# A nanobody against an ATP synthase delta/epsilon domain

The target is the ATP synthase F1 complex delta/epsilon subunit N-terminal domain-containing protein from the Parcubacteria group.

Target sequence: MLRLIVAQVDKTLFEGEITQVTCPGEMGDLTVLSHHAPLVTPLRAGELKIVDHEGVETYIKVTGGILEVGSNTATILL

Starting nanobody, numbered sequentially: QVQLVESGGGLVQAGGSLRLSCTASGRDLNIIFMAWFRQAPGKEREFLATVITSDDKTYYMDSVKGRFTISRDKGKNTVYLQMDSLKPEDTAVYYCTAGIRGEGLKIYWGQGTQVTVSS

Structure prediction before any mutation:
């Protein structure tokens, strides 16, 4: 499982345990799963695709931002 | 505890330049990235540029690429935004942000500094 937080300055857009998130990275879409290697990278315009352990998909629009991946955590700042 | 303090904003004519700075107060901070956002009147805050501290790699959104330069001073926990060839559409409050690792990653924001570009 992966702990995901998607935040703006004053609010949390998503917080929870997920199986994967697909992000619009600089070099194309990238998918973060549990145990993903650490990274910090900017996000380009596009969409986050969030999948929980029940297979429920959540989509969040991105105009730009930053993804940080830790051990079993991911933080997306928009 | 941790505070980000921005400075360098002001009024400038189109075509002019400004240099913003932002310092994170604190000792032994494990800063993972520092970044600049801006918010124009009536618009949402937008990401502009970031520097990643592990390798000092920089990234820019297309709207500012070639005109703005992000840099940092490792010894002072300070990030800069050199803003050249300013346009009226660059008028906004500019915010510094930092991702700092402690027990987890925590996001800190400055108070913002006003940049106004007159035509």

All structures and binding effects here are predicted by computer, not measured in a laboratory.

## The binder's loops around target Glu68

Q: With glutamine in place of the binder's Arg101, is binding predicted to be more or less avid?

A: Less avid, it seems. This CDR3 arginine forms a salt bridge with target Glu68, whereas neutral glutamine finds no lasting partner. Binder Phe33, Phe47 and Tyr59 also lose some packing.

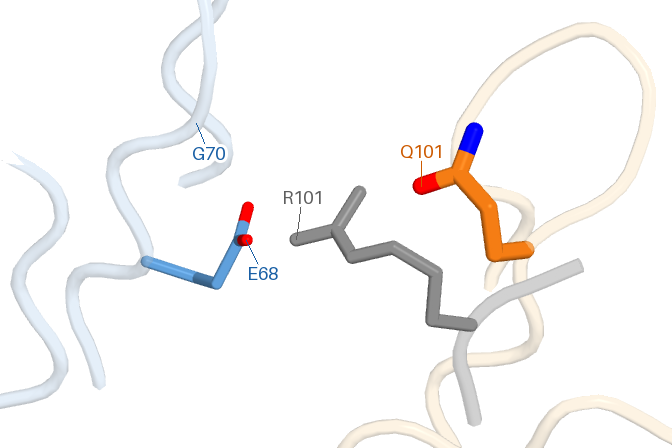
Glutamine in place of Arg101 near target Glu68 and Gly70, with old side chains gray, new ones orange and target residues blue. Here and below, any dashes link polar atoms that lie close in one sampled model; the text counts only contacts that most of the models share.

Q: True or false: arginine in place of both Ile32 and Lys106 favors predicted binding.

A: True, and this mutant becomes the working design. In CDR1, Ile32 only grazes target Val40 and Glu68, while Arg32 packs against both and forms a salt bridge with Glu68. Binder Arg101 also gains a hydrogen bond to target Thr73. Position 106 makes no stable contact either way, so Arg32 is the likelier contributor, though neither swap is tested alone.

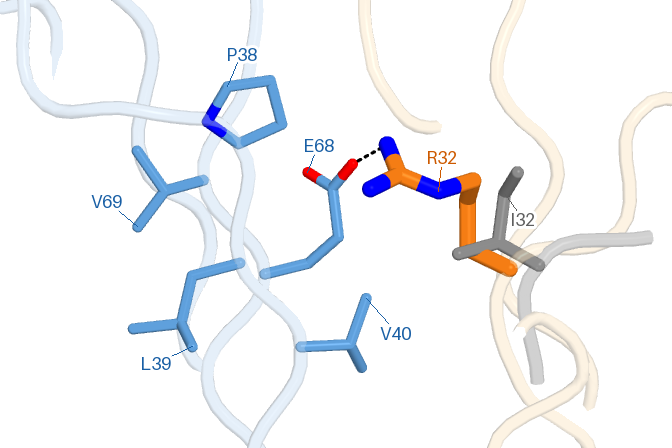
Arginine in place of Ile32, near target Val40 and Glu68.

## CDR2 and CDR3 on the target's strands

Q: With alanine in place of Thr50, is modelled binding tightened or loosened?

A: Loosened, by the look of it. Thr50 in CDR2 rests against target Ile66, which alanine scarcely reaches. The smaller side chain probably leaves a gap.

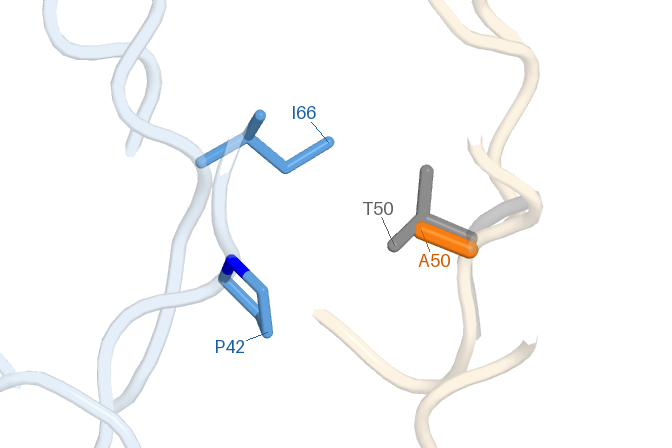
Alanine in place of Thr50, near target Pro42 and Ile66.

Q: Do valine in place of Ile52 and glycine in place of Arg101 weaken or strengthen the predicted association?

A: They weaken it. Valine still packs on target Val40, as isoleucine does. Glycine gives up the Glu68 salt bridge and the hydrogen bonds to target Thr73 and the Gly70 backbone, making it the likelier cause.

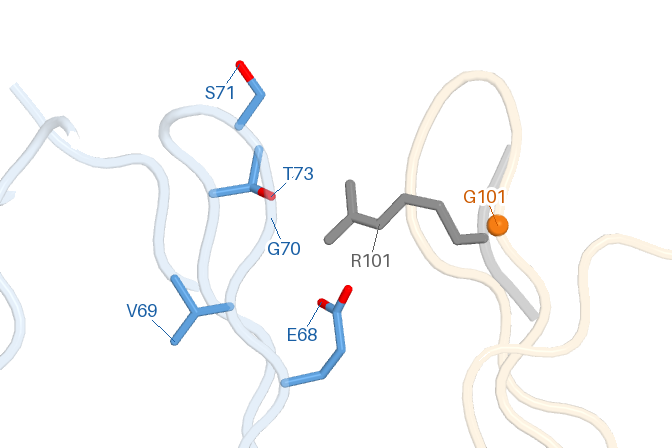
Glycine in place of Arg101, near target Glu68, Gly70 and Thr73.

Q: With lysine in place of Arg101 and methionine in place of Leu105, do we lose predicted affinity?

A: Yes, it falls sharply. Lysine keeps the charge but holds no target contact, suggesting that arginine's reach and branched, hydrogen-bonding tip matter. Methionine keeps leucine's packing on target Thr75 but not on Glu68, and binder Arg32 loses packing too. Either swap could contribute.

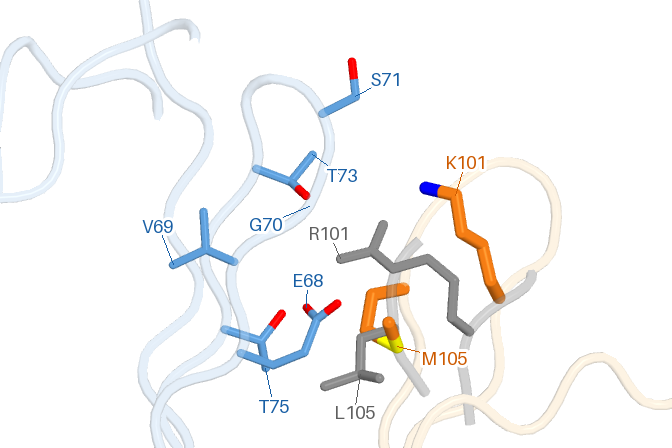
Lysine in place of Arg101 and methionine in place of Leu105, near target Glu68, Thr73 and Thr75.

## CDR1 and the patch at target Val40, Ile66 and Leu77

Q: With tryptophan in place of Phe33, is the binder expected to bind more or less avidly?

A: Much less avidly. Both rings pack on target Val40, Ile66 and Leu77, and tryptophan even adds a hydrogen bond to Glu68. However, binder Arg32 loses target Val40, and Arg101 loses its bond to Thr73. The larger ring may unsettle these neighbors.

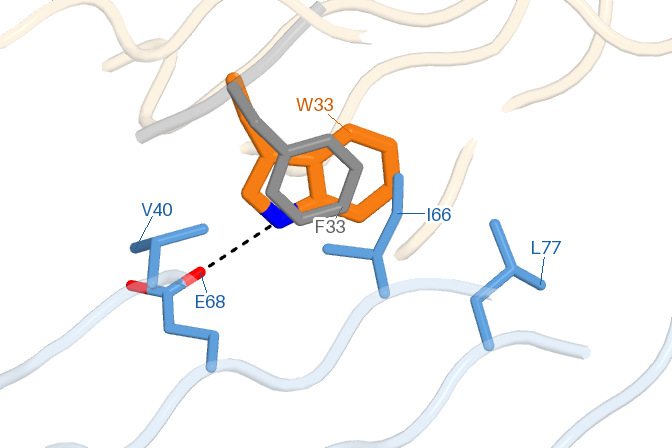
Tryptophan in place of Phe33, near target Val40, Ile66, Glu68 and Leu77.

Q: True or false: histidine in place of Arg32, asparagine in place of Phe33 and proline in place of Leu105 favor predicted binding.

A: False; they strongly disfavor it, and the mutant cannot be placed reliably on the target. The swaps remove a salt-bridging arginine, the ring on the hydrophobic patch and the leucine against target Glu68 and Thr75. Their effects cannot be separated.

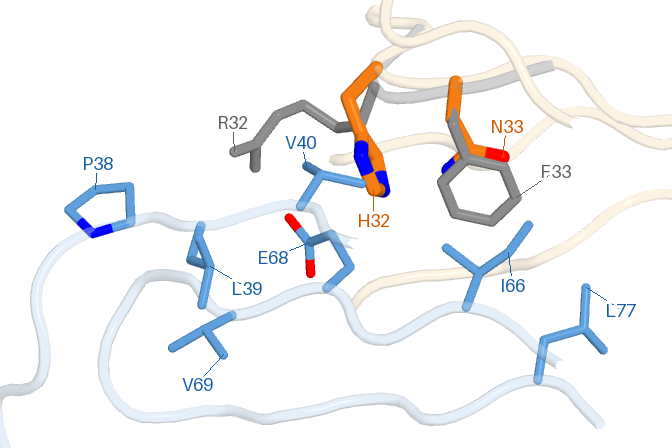
Histidine in place of Arg32 and asparagine in place of Phe33, overlaid on the earlier design's pose near target Val40, Ile66 and Glu68.

Q: With tyrosine in place of both Phe33 and Ala35, is computed binding tightened or loosened?

A: Greatly loosened, with no dependable binding pose. Tyr33 brings a polar hydroxyl to a ring that faces hydrophobic residues, and Tyr35 adds bulk where alanine just brushes target Ile66. Crowding is plausible, but neither swap is isolated.

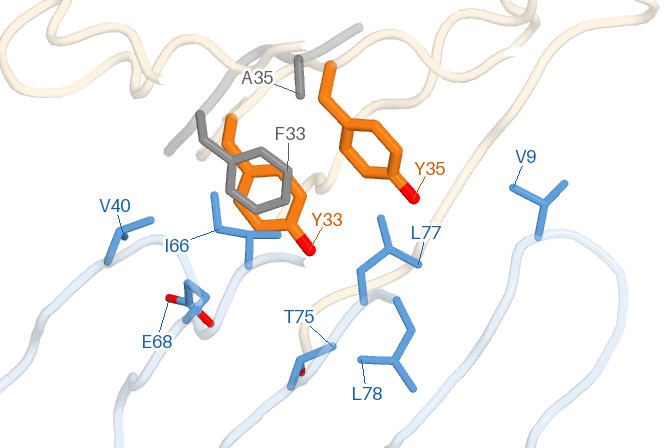
Tyrosine in place of Phe33 and Ala35, near target Val40, Ile66 and Leu77.

Q: Does leucine in place of Phe33 weaken or strengthen the modelled association?

A: It weakens it severely, leaving the pose uncertain. Leucine is hydrophobic too, so spanning target Val40, Ile66 and Leu77 probably takes phenylalanine's particular size and flat shape.

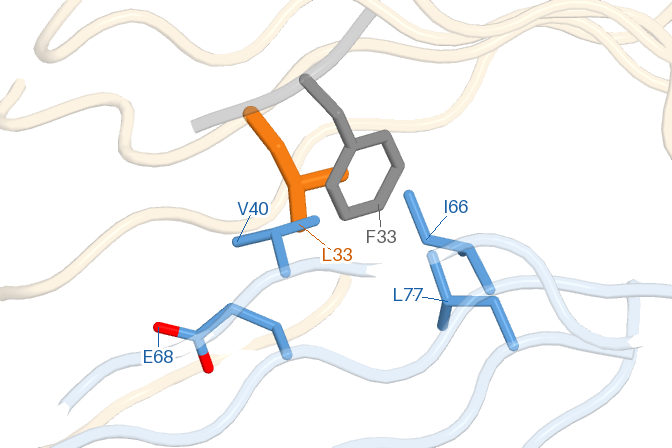
Leucine in place of Phe33, near target Val40, Ile66 and Leu77.

Q: With leucine in place of Phe33, proline in place of Ala35 and aspartate in place of Ile107, do we lose predicted affinity?

A: Yes, a great deal, and again no reliable pose emerges. Proline could distort the binder's strand, and aspartate puts a charge where isoleucine packs on target Leu77. But Leu33 alone already causes a large loss, so this mutant says little about the other swaps.

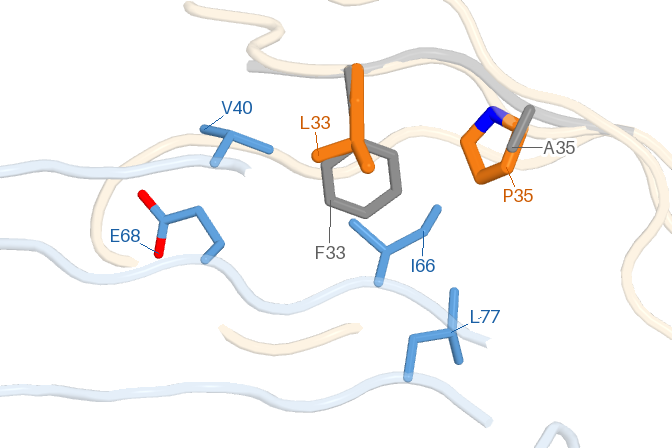
Leucine in place of Phe33 and proline in place of Ala35, overlaid on the earlier design's pose near target Val40, Ile66 and Leu77.

## Near target Leu77, Glu26 and the periphery

Q: With aspartate in place of Thr97, is predicted binding more or less avid?

A: Less avid, it seems. At the base of CDR3, either residue only skims target Leu77, so the contacts do not explain the drop. A charge beside this hydrophobic surface may be costly.

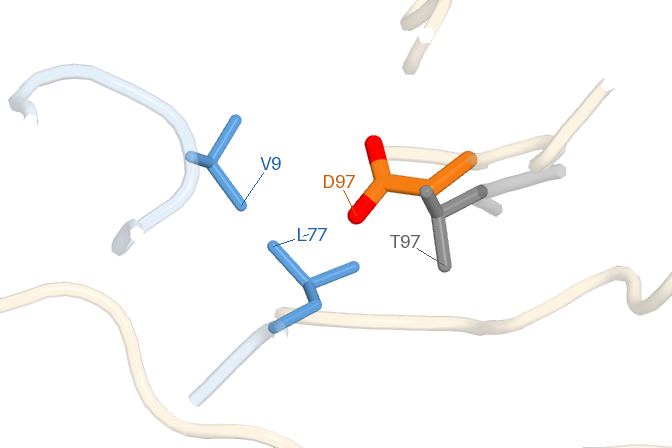
Aspartate in place of Thr97, near target Val9 and Leu77.

Q: True or false: histidine in place of Tyr59 and leucine in place of Arg101 favor modelled binding.

A: False; they disfavor it. In CDR2, histidine keeps tyrosine's packing on target Pro42 and trades packing on Glu26 for a hydrogen bond. Leucine loses all of Arg101's contacts, which fits the earlier losses there and leaves histidine's own effect unknown.

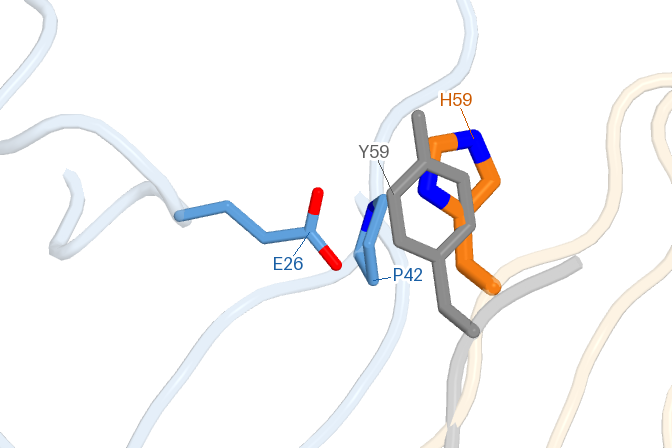
Histidine in place of Tyr59, near target Glu26 and Pro42.

Q: With threonine in place of Asp28, is computed binding tightened or loosened?

A: Tightened, by the look of it, and the swap joins the working design. Neither residue at this CDR1 position stays in touch with the target, so contacts offer no explanation. An indirect effect through charge or loop shape is possible.

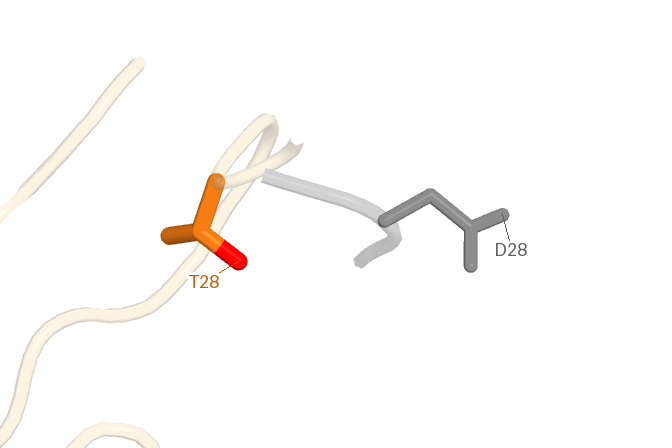
Threonine in place of Asp28, with the old binder overlaid on the new pose and no target residue close enough to draw.

Q: Do methionine in place of Ser54, tryptophan in place of Tyr59 and serine in place of Gly104 weaken or strengthen the predicted association?

A: They strengthen it, and all are carried forward. Tyrosine packs on target Glu26 and Pro42, while the broader tryptophan covers Pro42, Leu43 and Arg44. Binder Lys57 now forms a salt bridge with Glu26, and Arg101 gains a hydrogen bond to the Thr73 backbone. Position 54 stays off the target and 104 remains at the fringe of Thr73. Trp59 thus looks the likeliest contributor, though it is not tested alone.

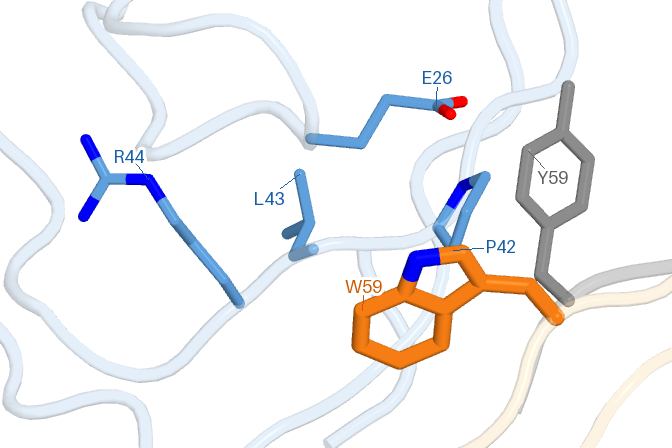
Tryptophan in place of Tyr59, near target Glu26, Pro42, Leu43 and Arg44.

## CDR1 and CDR3 near target Thr73 and Ile66

Q: With asparagine in place of Arg32, proline in place of Arg101 and tyrosine in place of Glu103, do we lose predicted affinity?

A: Yes, it drops steeply. Asn32 still packs on target Val40 and Pro101 grazes Glu68, but the salt bridges from both arginines are gone, as are Arg101's bonds to Thr73. Position 103, previously just brushing Thr73, now hydrogen-bonds to it through its backbone, apparently too little compensation.

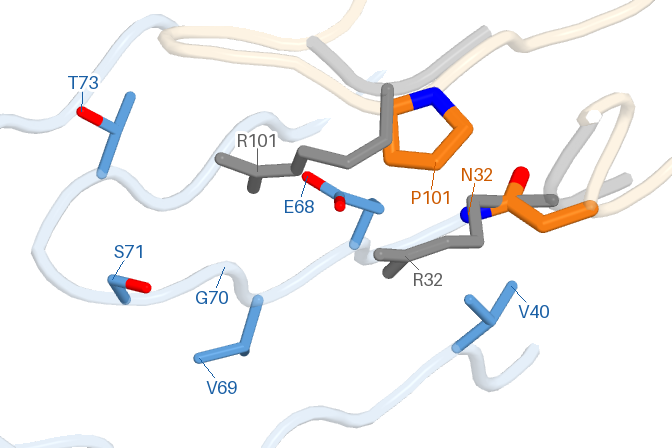
Asparagine in place of Arg32 and proline in place of Arg101, near target Val40, Glu68 and Thr73.

Q: With histidine in place of Ala35 and asparagine in place of Glu103, is binding expected to be more or less avid?

A: Far less avid. Histidine packs on target Ile66 and Leu77, gaining contact over alanine. Yet binder Phe37 shifts from target Leu77 and Leu78 to Val9, and Trp59 loses Arg44, suggesting that the added bulk displaces existing packing. Asn103 only brushes target Ser71, and its share is unknown.

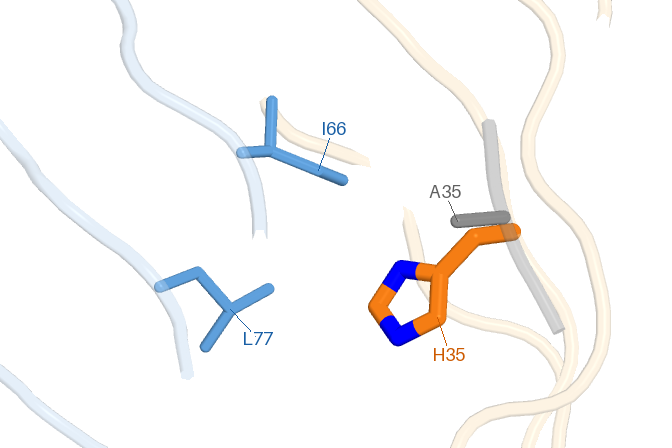
Histidine in place of Ala35, near target Ile66 and Leu77.

## What this target wants

The best design carries Thr28, Arg32, Met54, Trp59, Ser104 and Arg106, and is predicted to bind far better than the starting nanobody.

Final sequence: QVQLVESGGGLVQAGGSLRLSCTASGRTLNIRFMAWFRQAPGKEREFLATVITMDDKTWYMDSVKGRFTISRDKGKNTVYLQMDSLKPEDTAVYYCTAGIRGESLRIYWGQGTQVTVSS

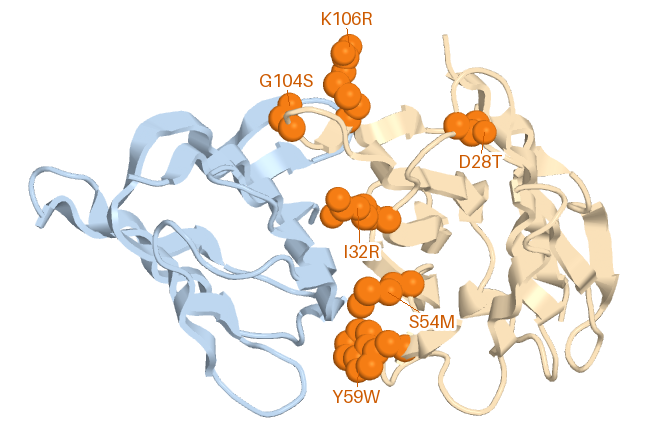
The final complex, with the target pale blue, the binder pale orange and side chains that differ from the start as orange spheres.

The predictions favor a closely fitted hydrophobic center. Binder Phe33 covers target Val40, Ile66 and Leu77, supported by Thr50, Ile52 and Ile107. Framework residues Phe37, Arg45, Phe47, Met61 and Trp109, none of them varied here, extend the packing across target Val9, Gly64 to Ile66, Leu77 and Leu78.

Around this center, they favor arginines at binder positions 32 and 101 paired with target Glu68, with Leu105 packed alongside. They also favor a design with a broad ring at 59 over target Pro42 to Arg44, and Lys57 paired with Glu26. Threonine at 28 helps without a direct contact.

They disfavor replacing Phe33 or Arg101, even with similar residues, as well as shrinking Thr50 or putting aspartate at 97. Bulk at 35 also looks risky, although it appears only alongside other swaps. A new contact is no guarantee of better predicted binding, particularly when established ones are lost.